# Mutating a minibinder against a Thermodesulfovibrio nucleotidyltransferase domain

The target is a nucleotidyltransferase domain-containing protein from Thermodesulfovibrio.

Target sequence: MKKIRGYKKKYMKIIEQLKNLCLNYYKDRLIAVVVFGSVAKGMFSPVSDVDLLIILKNRKSQYREYSDYYDNVESKISVGDLMVEINPIFKSIRELSIRIPYLWNTEFLILYDKENFFRDFLKKLQEFKEKFLVFHTNPFDYIKVLNDKQGTF

Starting binder: DMIVYIGDDGRAYSENGSDDDEEISEEELREYIAELFEELREQSRNPSDPRRTKRIARFIRNRAERYRRQFAGHPDYQALLDELIRRAEWFLSQ

All structures and binding effects described here are computed, and none has been measured.

## The acidic loop, the helices and strand 1

The first mutant, D20E with R52L, ranks far below the starting design. In the parent, loop residue Asp20 forms a salt bridge with target Lys91, while Arg52 on helix 2 lies against target Tyr70 and pairs with Asp71. Leucine cannot replace that charge, but the mutant has no reliable modelled placement, so the cause is uncertain.

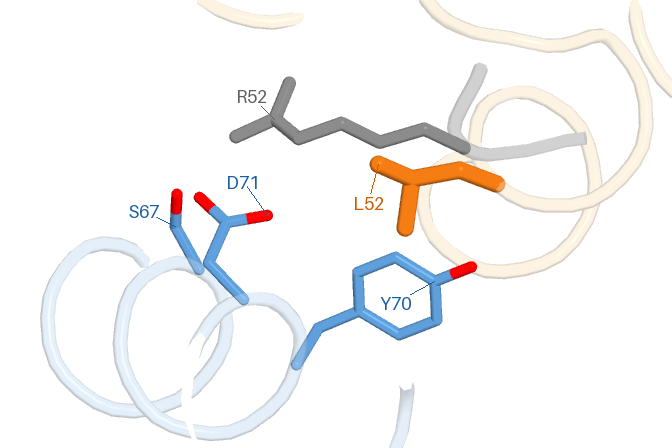
R52L overlaid on the parent's pose, with the old side chain gray, the new one orange, and target Ser67, Tyr70 and Asp71 blue. Here and below, any dashes link polar atoms that lie close in one sampled model; the text goes by what most predictions agree on, which may be fewer bonds.

With E35I and R63L, predicted affinity is essentially unchanged, and the parent stays. On helix 1, Ile35 gives up the glutamate's contacts with target Ser61 and Tyr63. On helix 2, Leu63 rests against target Gln62, where arginine hydrogen-bonded to that residue and the Pro88 backbone. New salt bridges from binder Asp21 and Glu22 may offset these losses.

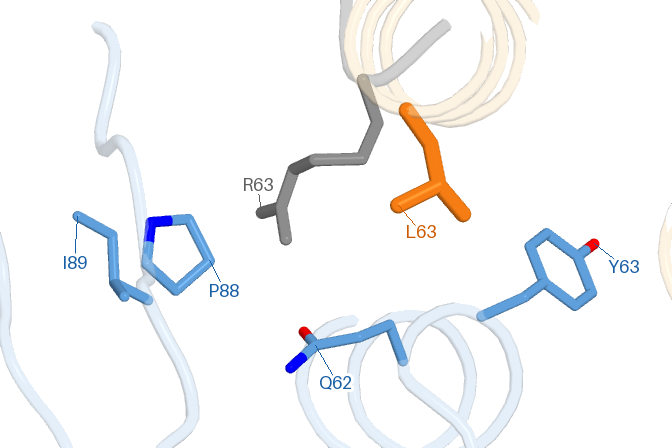
R63L beside target Gln62, Tyr63, Pro88 and Ile89.

V4W with D76E comes out ahead in the prediction and becomes the parent. Trp4 on strand 1 keeps valine's backbone hydrogen bond to target Ile143 and its contact with Trp104, and also reaches Pro101. Binder position 76, on helix 3, makes no lasting contact either way. The extra nonpolar contact is a plausible explanation, though neither mutation is tested alone.

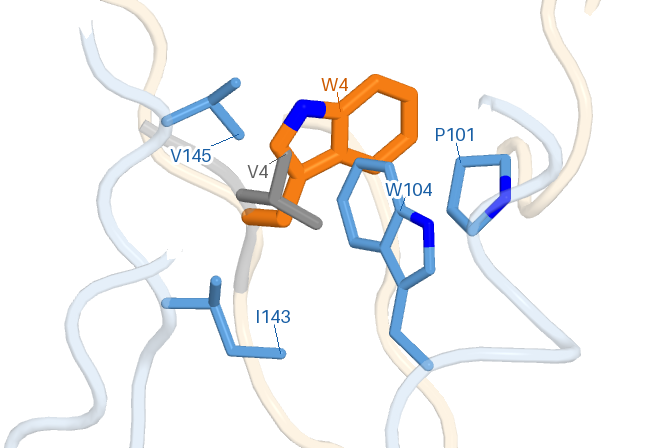
V4W among target Pro101, Trp104, Ile143 and Val145.

Combining D19F, E23L and E35H makes the modelled interaction far weaker. The parent's Asp19 lies against target Tyr102 and bonds to it backbone to backbone, Glu23 only grazes target Lys91, and Glu35 hydrogen-bonds to target Ser61. The mutant cannot be placed with confidence, leaving no new contacts to interpret.

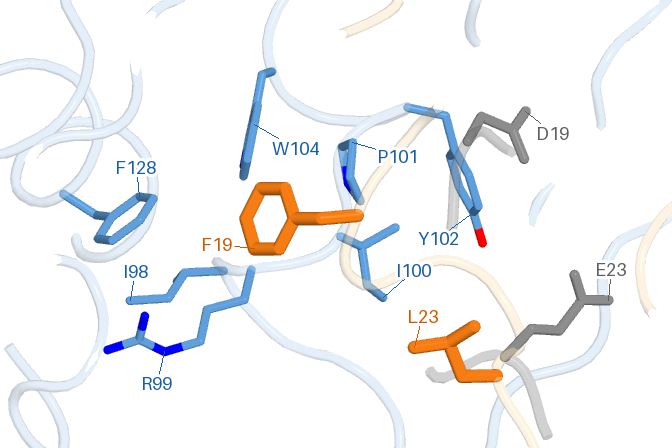
D19F and E23L overlaid on the parent's pose, near target Ile100, Pro101, Tyr102 and Trp104.

## The helical face and the N-terminus

Y32D with I56F is predicted to bind better, and both mutations carry forward. On helix 2, Ile56 touched only target Tyr63, whereas Phe56 also reaches Tyr66, Ser67 and Tyr70. On helix 1, Asp32 trades tyrosine's packing against target Gln62 for glancing contacts. The phenyl ring probably fills this tyrosine-lined surface better, although Asp32 may contribute too.

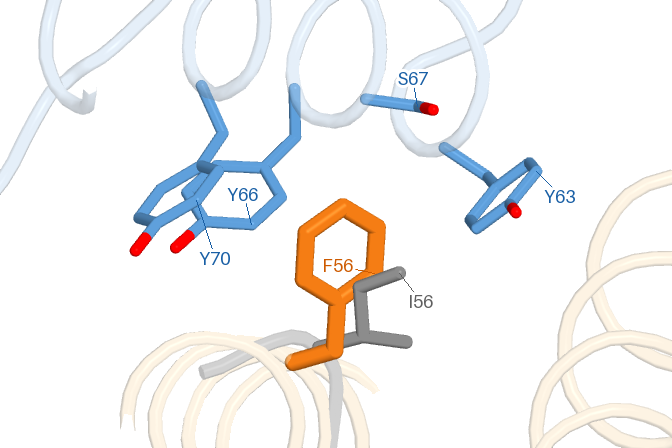
I56F against target Tyr63, Tyr66, Ser67 and Tyr70.

Predicted affinity is lower for D1E with E39K. Glu1 still touches target Lys144 but loses aspartate's contacts with Leu146 and the Asn147 backbone. Lys39 on helix 1 stays against target Tyr63 without glutamate's hydrogen bond. That helix also loses salt bridges to target Arg59 and Arg64, so a positive charge may be unwelcome opposite this basic stretch.

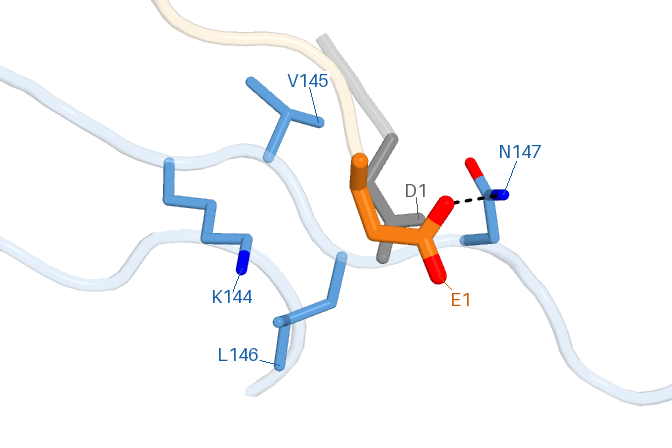
D1E beside target Lys144, Val145, Leu146 and Asn147.

The triple mutant W4A, E35L and R58K ranks higher and takes over as parent. Ala4 loses target Pro101 but retains Trp104 and the Ile143 backbone bond, so a large ring appears dispensable. Leu35 packs against target Tyr63 and Arg64, while binder Glu31 takes over the salt bridge to that arginine from Glu35. Lys58 on helix 2 preserves the pairing with target Glu85. The gain may come from the rearranged helix 1 contacts, but the three effects cannot be separated.

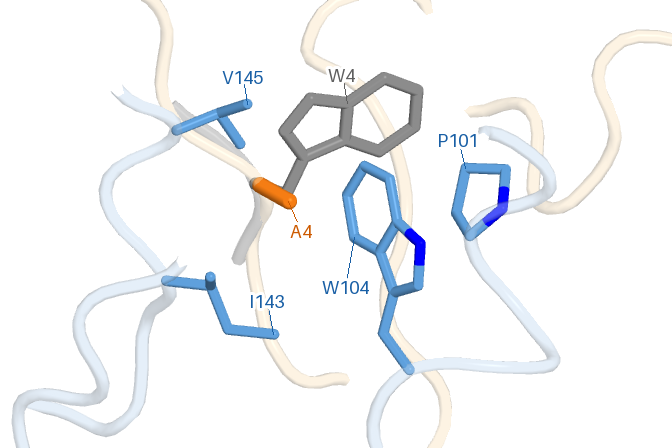
W4A near target Pro101, Trp104, Ile143 and Val145.

S14N, E31L and D32E together come out level in the prediction and are not kept. Binder loop position 14 skims target Pro101 either way. Leu31 loses the salt bridge to target Arg64, while Glu32 retains aspartate's hydrogen bonds to target Ser61 and the Tyr63 backbone and adds one to the Gln62 backbone. Gains and losses may simply cancel.

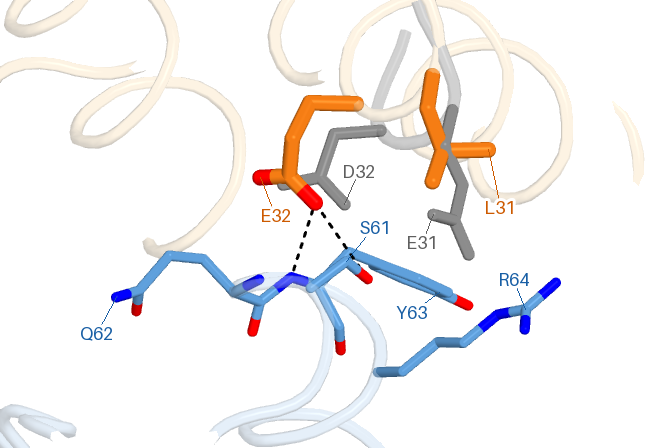
D32E and E31L alongside target Ser61, Gln62, Tyr63 and Arg64.

A mutant carrying E31D, R51M and F56P is predicted to bind far worse. The shorter Asp31 no longer pairs with target Arg64, and Met51 keeps arginine's contact with target Met83 but not its salt bridge to Glu74. Pro56 merely brushes target Tyr66, abandoning the surface phenylalanine covered. Proline also lacks a backbone NH and may distort helix 2.

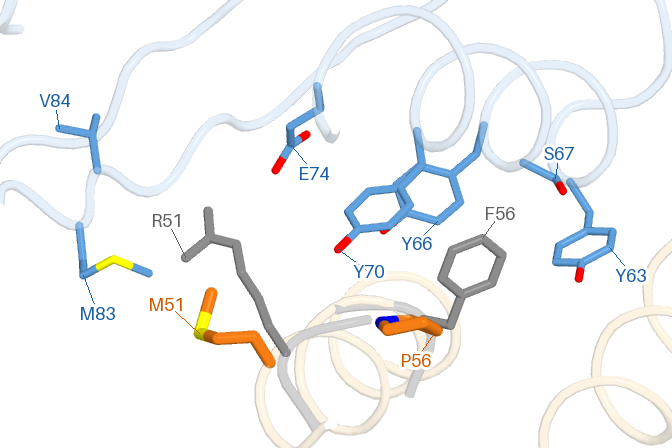
F56P and R51M with target Tyr63, Tyr66, Tyr70, Glu74 and Met83.

## The loop at target Tyr102 and binder helix 2

Y5M, D19R and E22H put the design behind in the prediction. Met5 still lies against target Phe140, as tyrosine did, and His22 loses only faint contacts. Arg19, however, loses both the packing and the backbone bond to target Tyr102, and binder Asp20 and Asp21 shed contacts too. Since both mutants replacing Asp19 rank lower, it may help shape this loop.

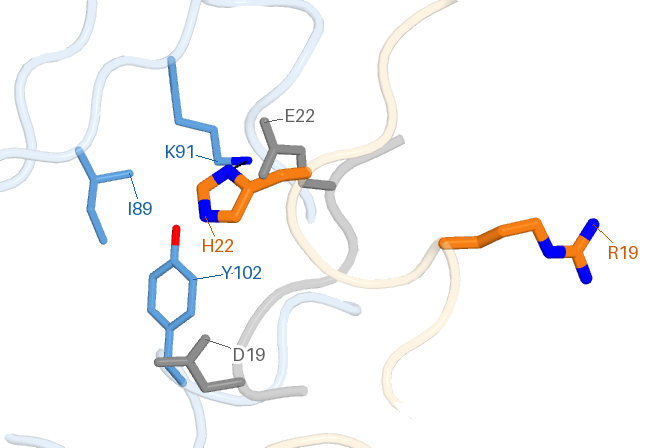
D19R and E22H near target Ile89, Lys91 and Tyr102, with the parent overlaid on the mutant's pose.

The modelled interaction holds steady with D1K and R55M, so the parent remains. Lys1 loses aspartate's salt bridge to target Lys144 and keeps only marginal contacts. Met55 stays on target Tyr70 and reaches Glu85, but lacks arginine's bonds to Glu74 and the Ile86 backbone. A new salt bridge from binder Lys54 to target Glu85 may compensate.

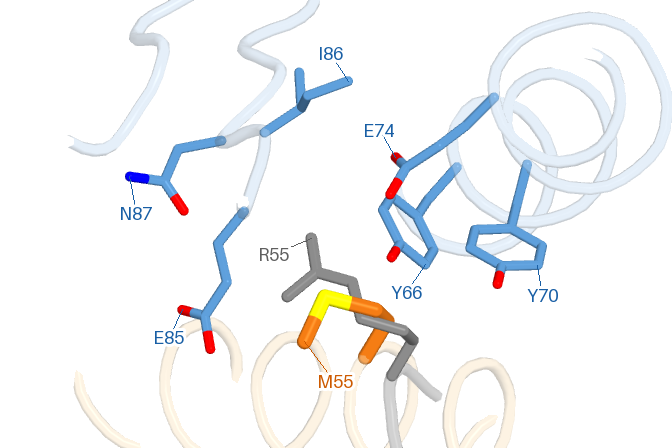
R55M among target Tyr66, Tyr70, Glu74, Glu85 and Ile86.

Pairing R52L with F59N gives much lower predicted affinity. Leu52 keeps target Tyr70 but loses the Asp71 salt bridge. Binder Phe59 spanned target Gln62, Tyr63 and Tyr66, whereas the small, polar Asn59 touches only Tyr66. Binder Asp19 also lets go of target Tyr102. Both mutants containing R52L fare very poorly, though neither isolates it.

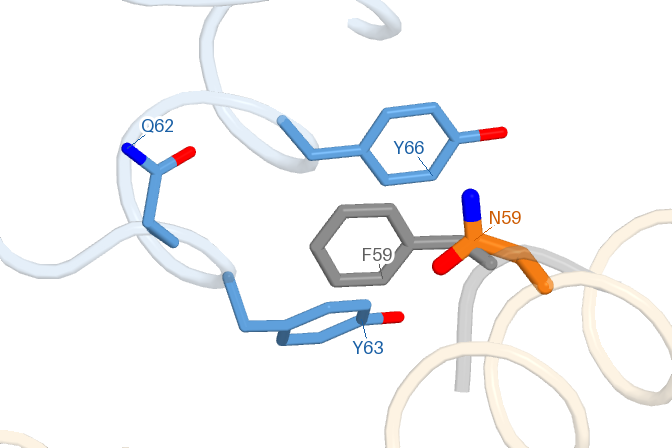
F59N facing target Gln62, Tyr63 and Tyr66.

## Strand 2 and the surface around target Tyr63

A12T with F59L ranks far lower than the parent. On strand 2, Thr12 keeps alanine's contact with target Pro101 and adds Ile143, while Leu59 holds target Tyr63 and Tyr66 but loses Gln62. These modest local changes do not explain so large a drop. The binder also loses links to target Ser97, Tyr102 and Asn105, so it may sit differently.

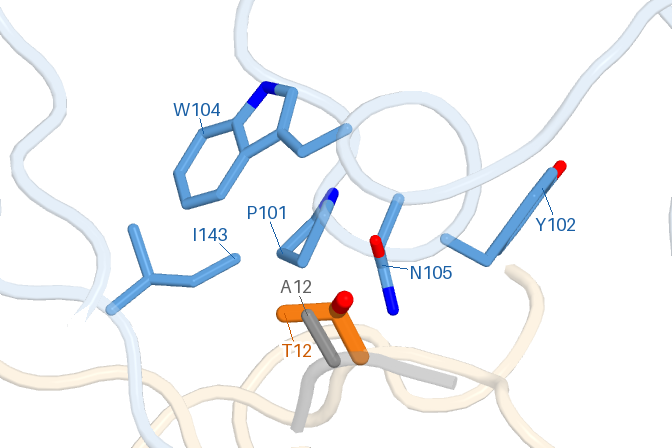
A12T near target Pro101, Tyr102, Trp104, Asn105 and Ile143.

For D32Y with L36M, the modelled interaction gets weaker. Met36 rests on target Tyr63 as leucine did, but Tyr32 makes no lasting contact, forfeiting aspartate's hydrogen bonds to target Ser61 and the Tyr63 backbone. Together with the tolerated Glu32, this suggests that a carboxylate suits the site.

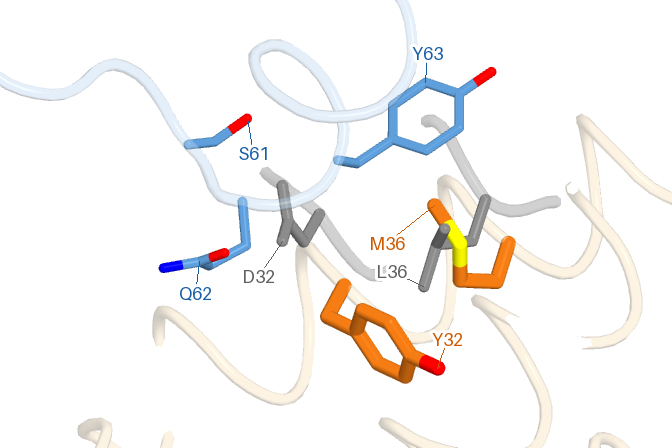
D32Y and L36M beside target Ser61, Gln62 and Tyr63.

The combination of A12Q, E22K and F56Y is predicted to bind worse. Tyr56 keeps phenylalanine's contacts and adds a hydrogen bond to target Ser67, and Lys22 has little contact to lose. Gln12 leaves target Pro101, while binder strand 1 loses its packing on target Trp104 and its backbone bond to Asp141. As with threonine, extra bulk at binder position 12 may disturb its neighbours.

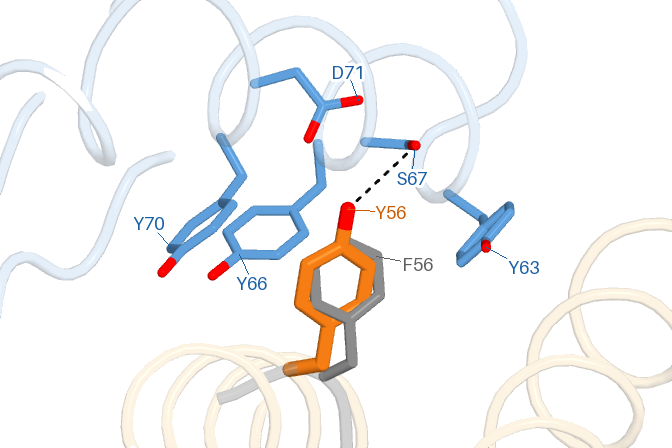
F56Y against target Tyr63, Tyr66, Ser67, Tyr70 and Asp71.

## The whole interface

The best design is the parent formed by W4A, E35L and R58K, which ranks far above the start in the prediction. Relative to the starting sequence, it carries V4A, Y32D, E35L, I56F, R58K and D76E.

Final binder: DMIAYIGDDGRAYSENGSDDDEEISEEELREDIALLFEELREQSRNPSDPRRTKRFAKFIRNRAERYRRQFAGHPEYQALLDELIRRAEWFLSQ

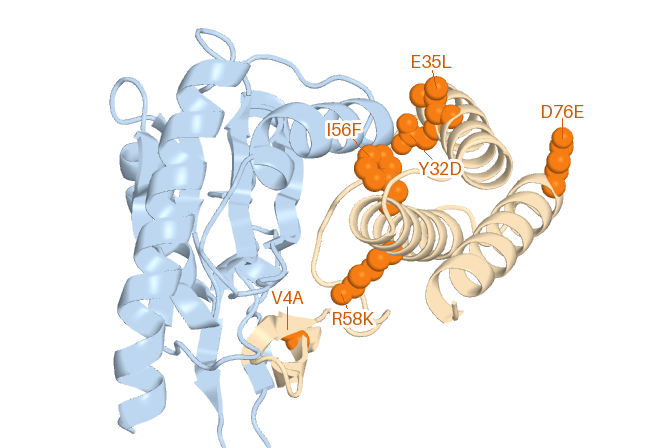
The final complex, with the target pale blue, the binder pale orange and side chains that differ from the start as orange spheres.

Because every mutant combines mutations, preferences at single positions are inferences. The predictions favor covering target Tyr63, Tyr66 and Tyr70 with aromatic rings at binder positions 56 and 59, flanked by Leu35 and Leu36. Around this core they favor complementary charges. An acidic helix 1 faces target Arg59 and Arg64, with a carboxylate at position 32 bonding to target Ser61. A basic helix 2, notably Arg52, faces target Asp71, Glu74 and Glu85.

Elsewhere, the predictions favor backbone pairing between binder strand 1 and target Asp141, Ile143 and Val145, with side-chain size flexible at binder position 4. They also favor a small Ala12 against target Pro101 and an acidic loop that holds Asp19 on target Tyr102. The binder changes to avoid are those found in lower-ranking mutants, chiefly proline at 56, nonaromatic residues at 59, leucine at 52, lysine at 39, larger residues at 12 and bulky replacements for Asp19.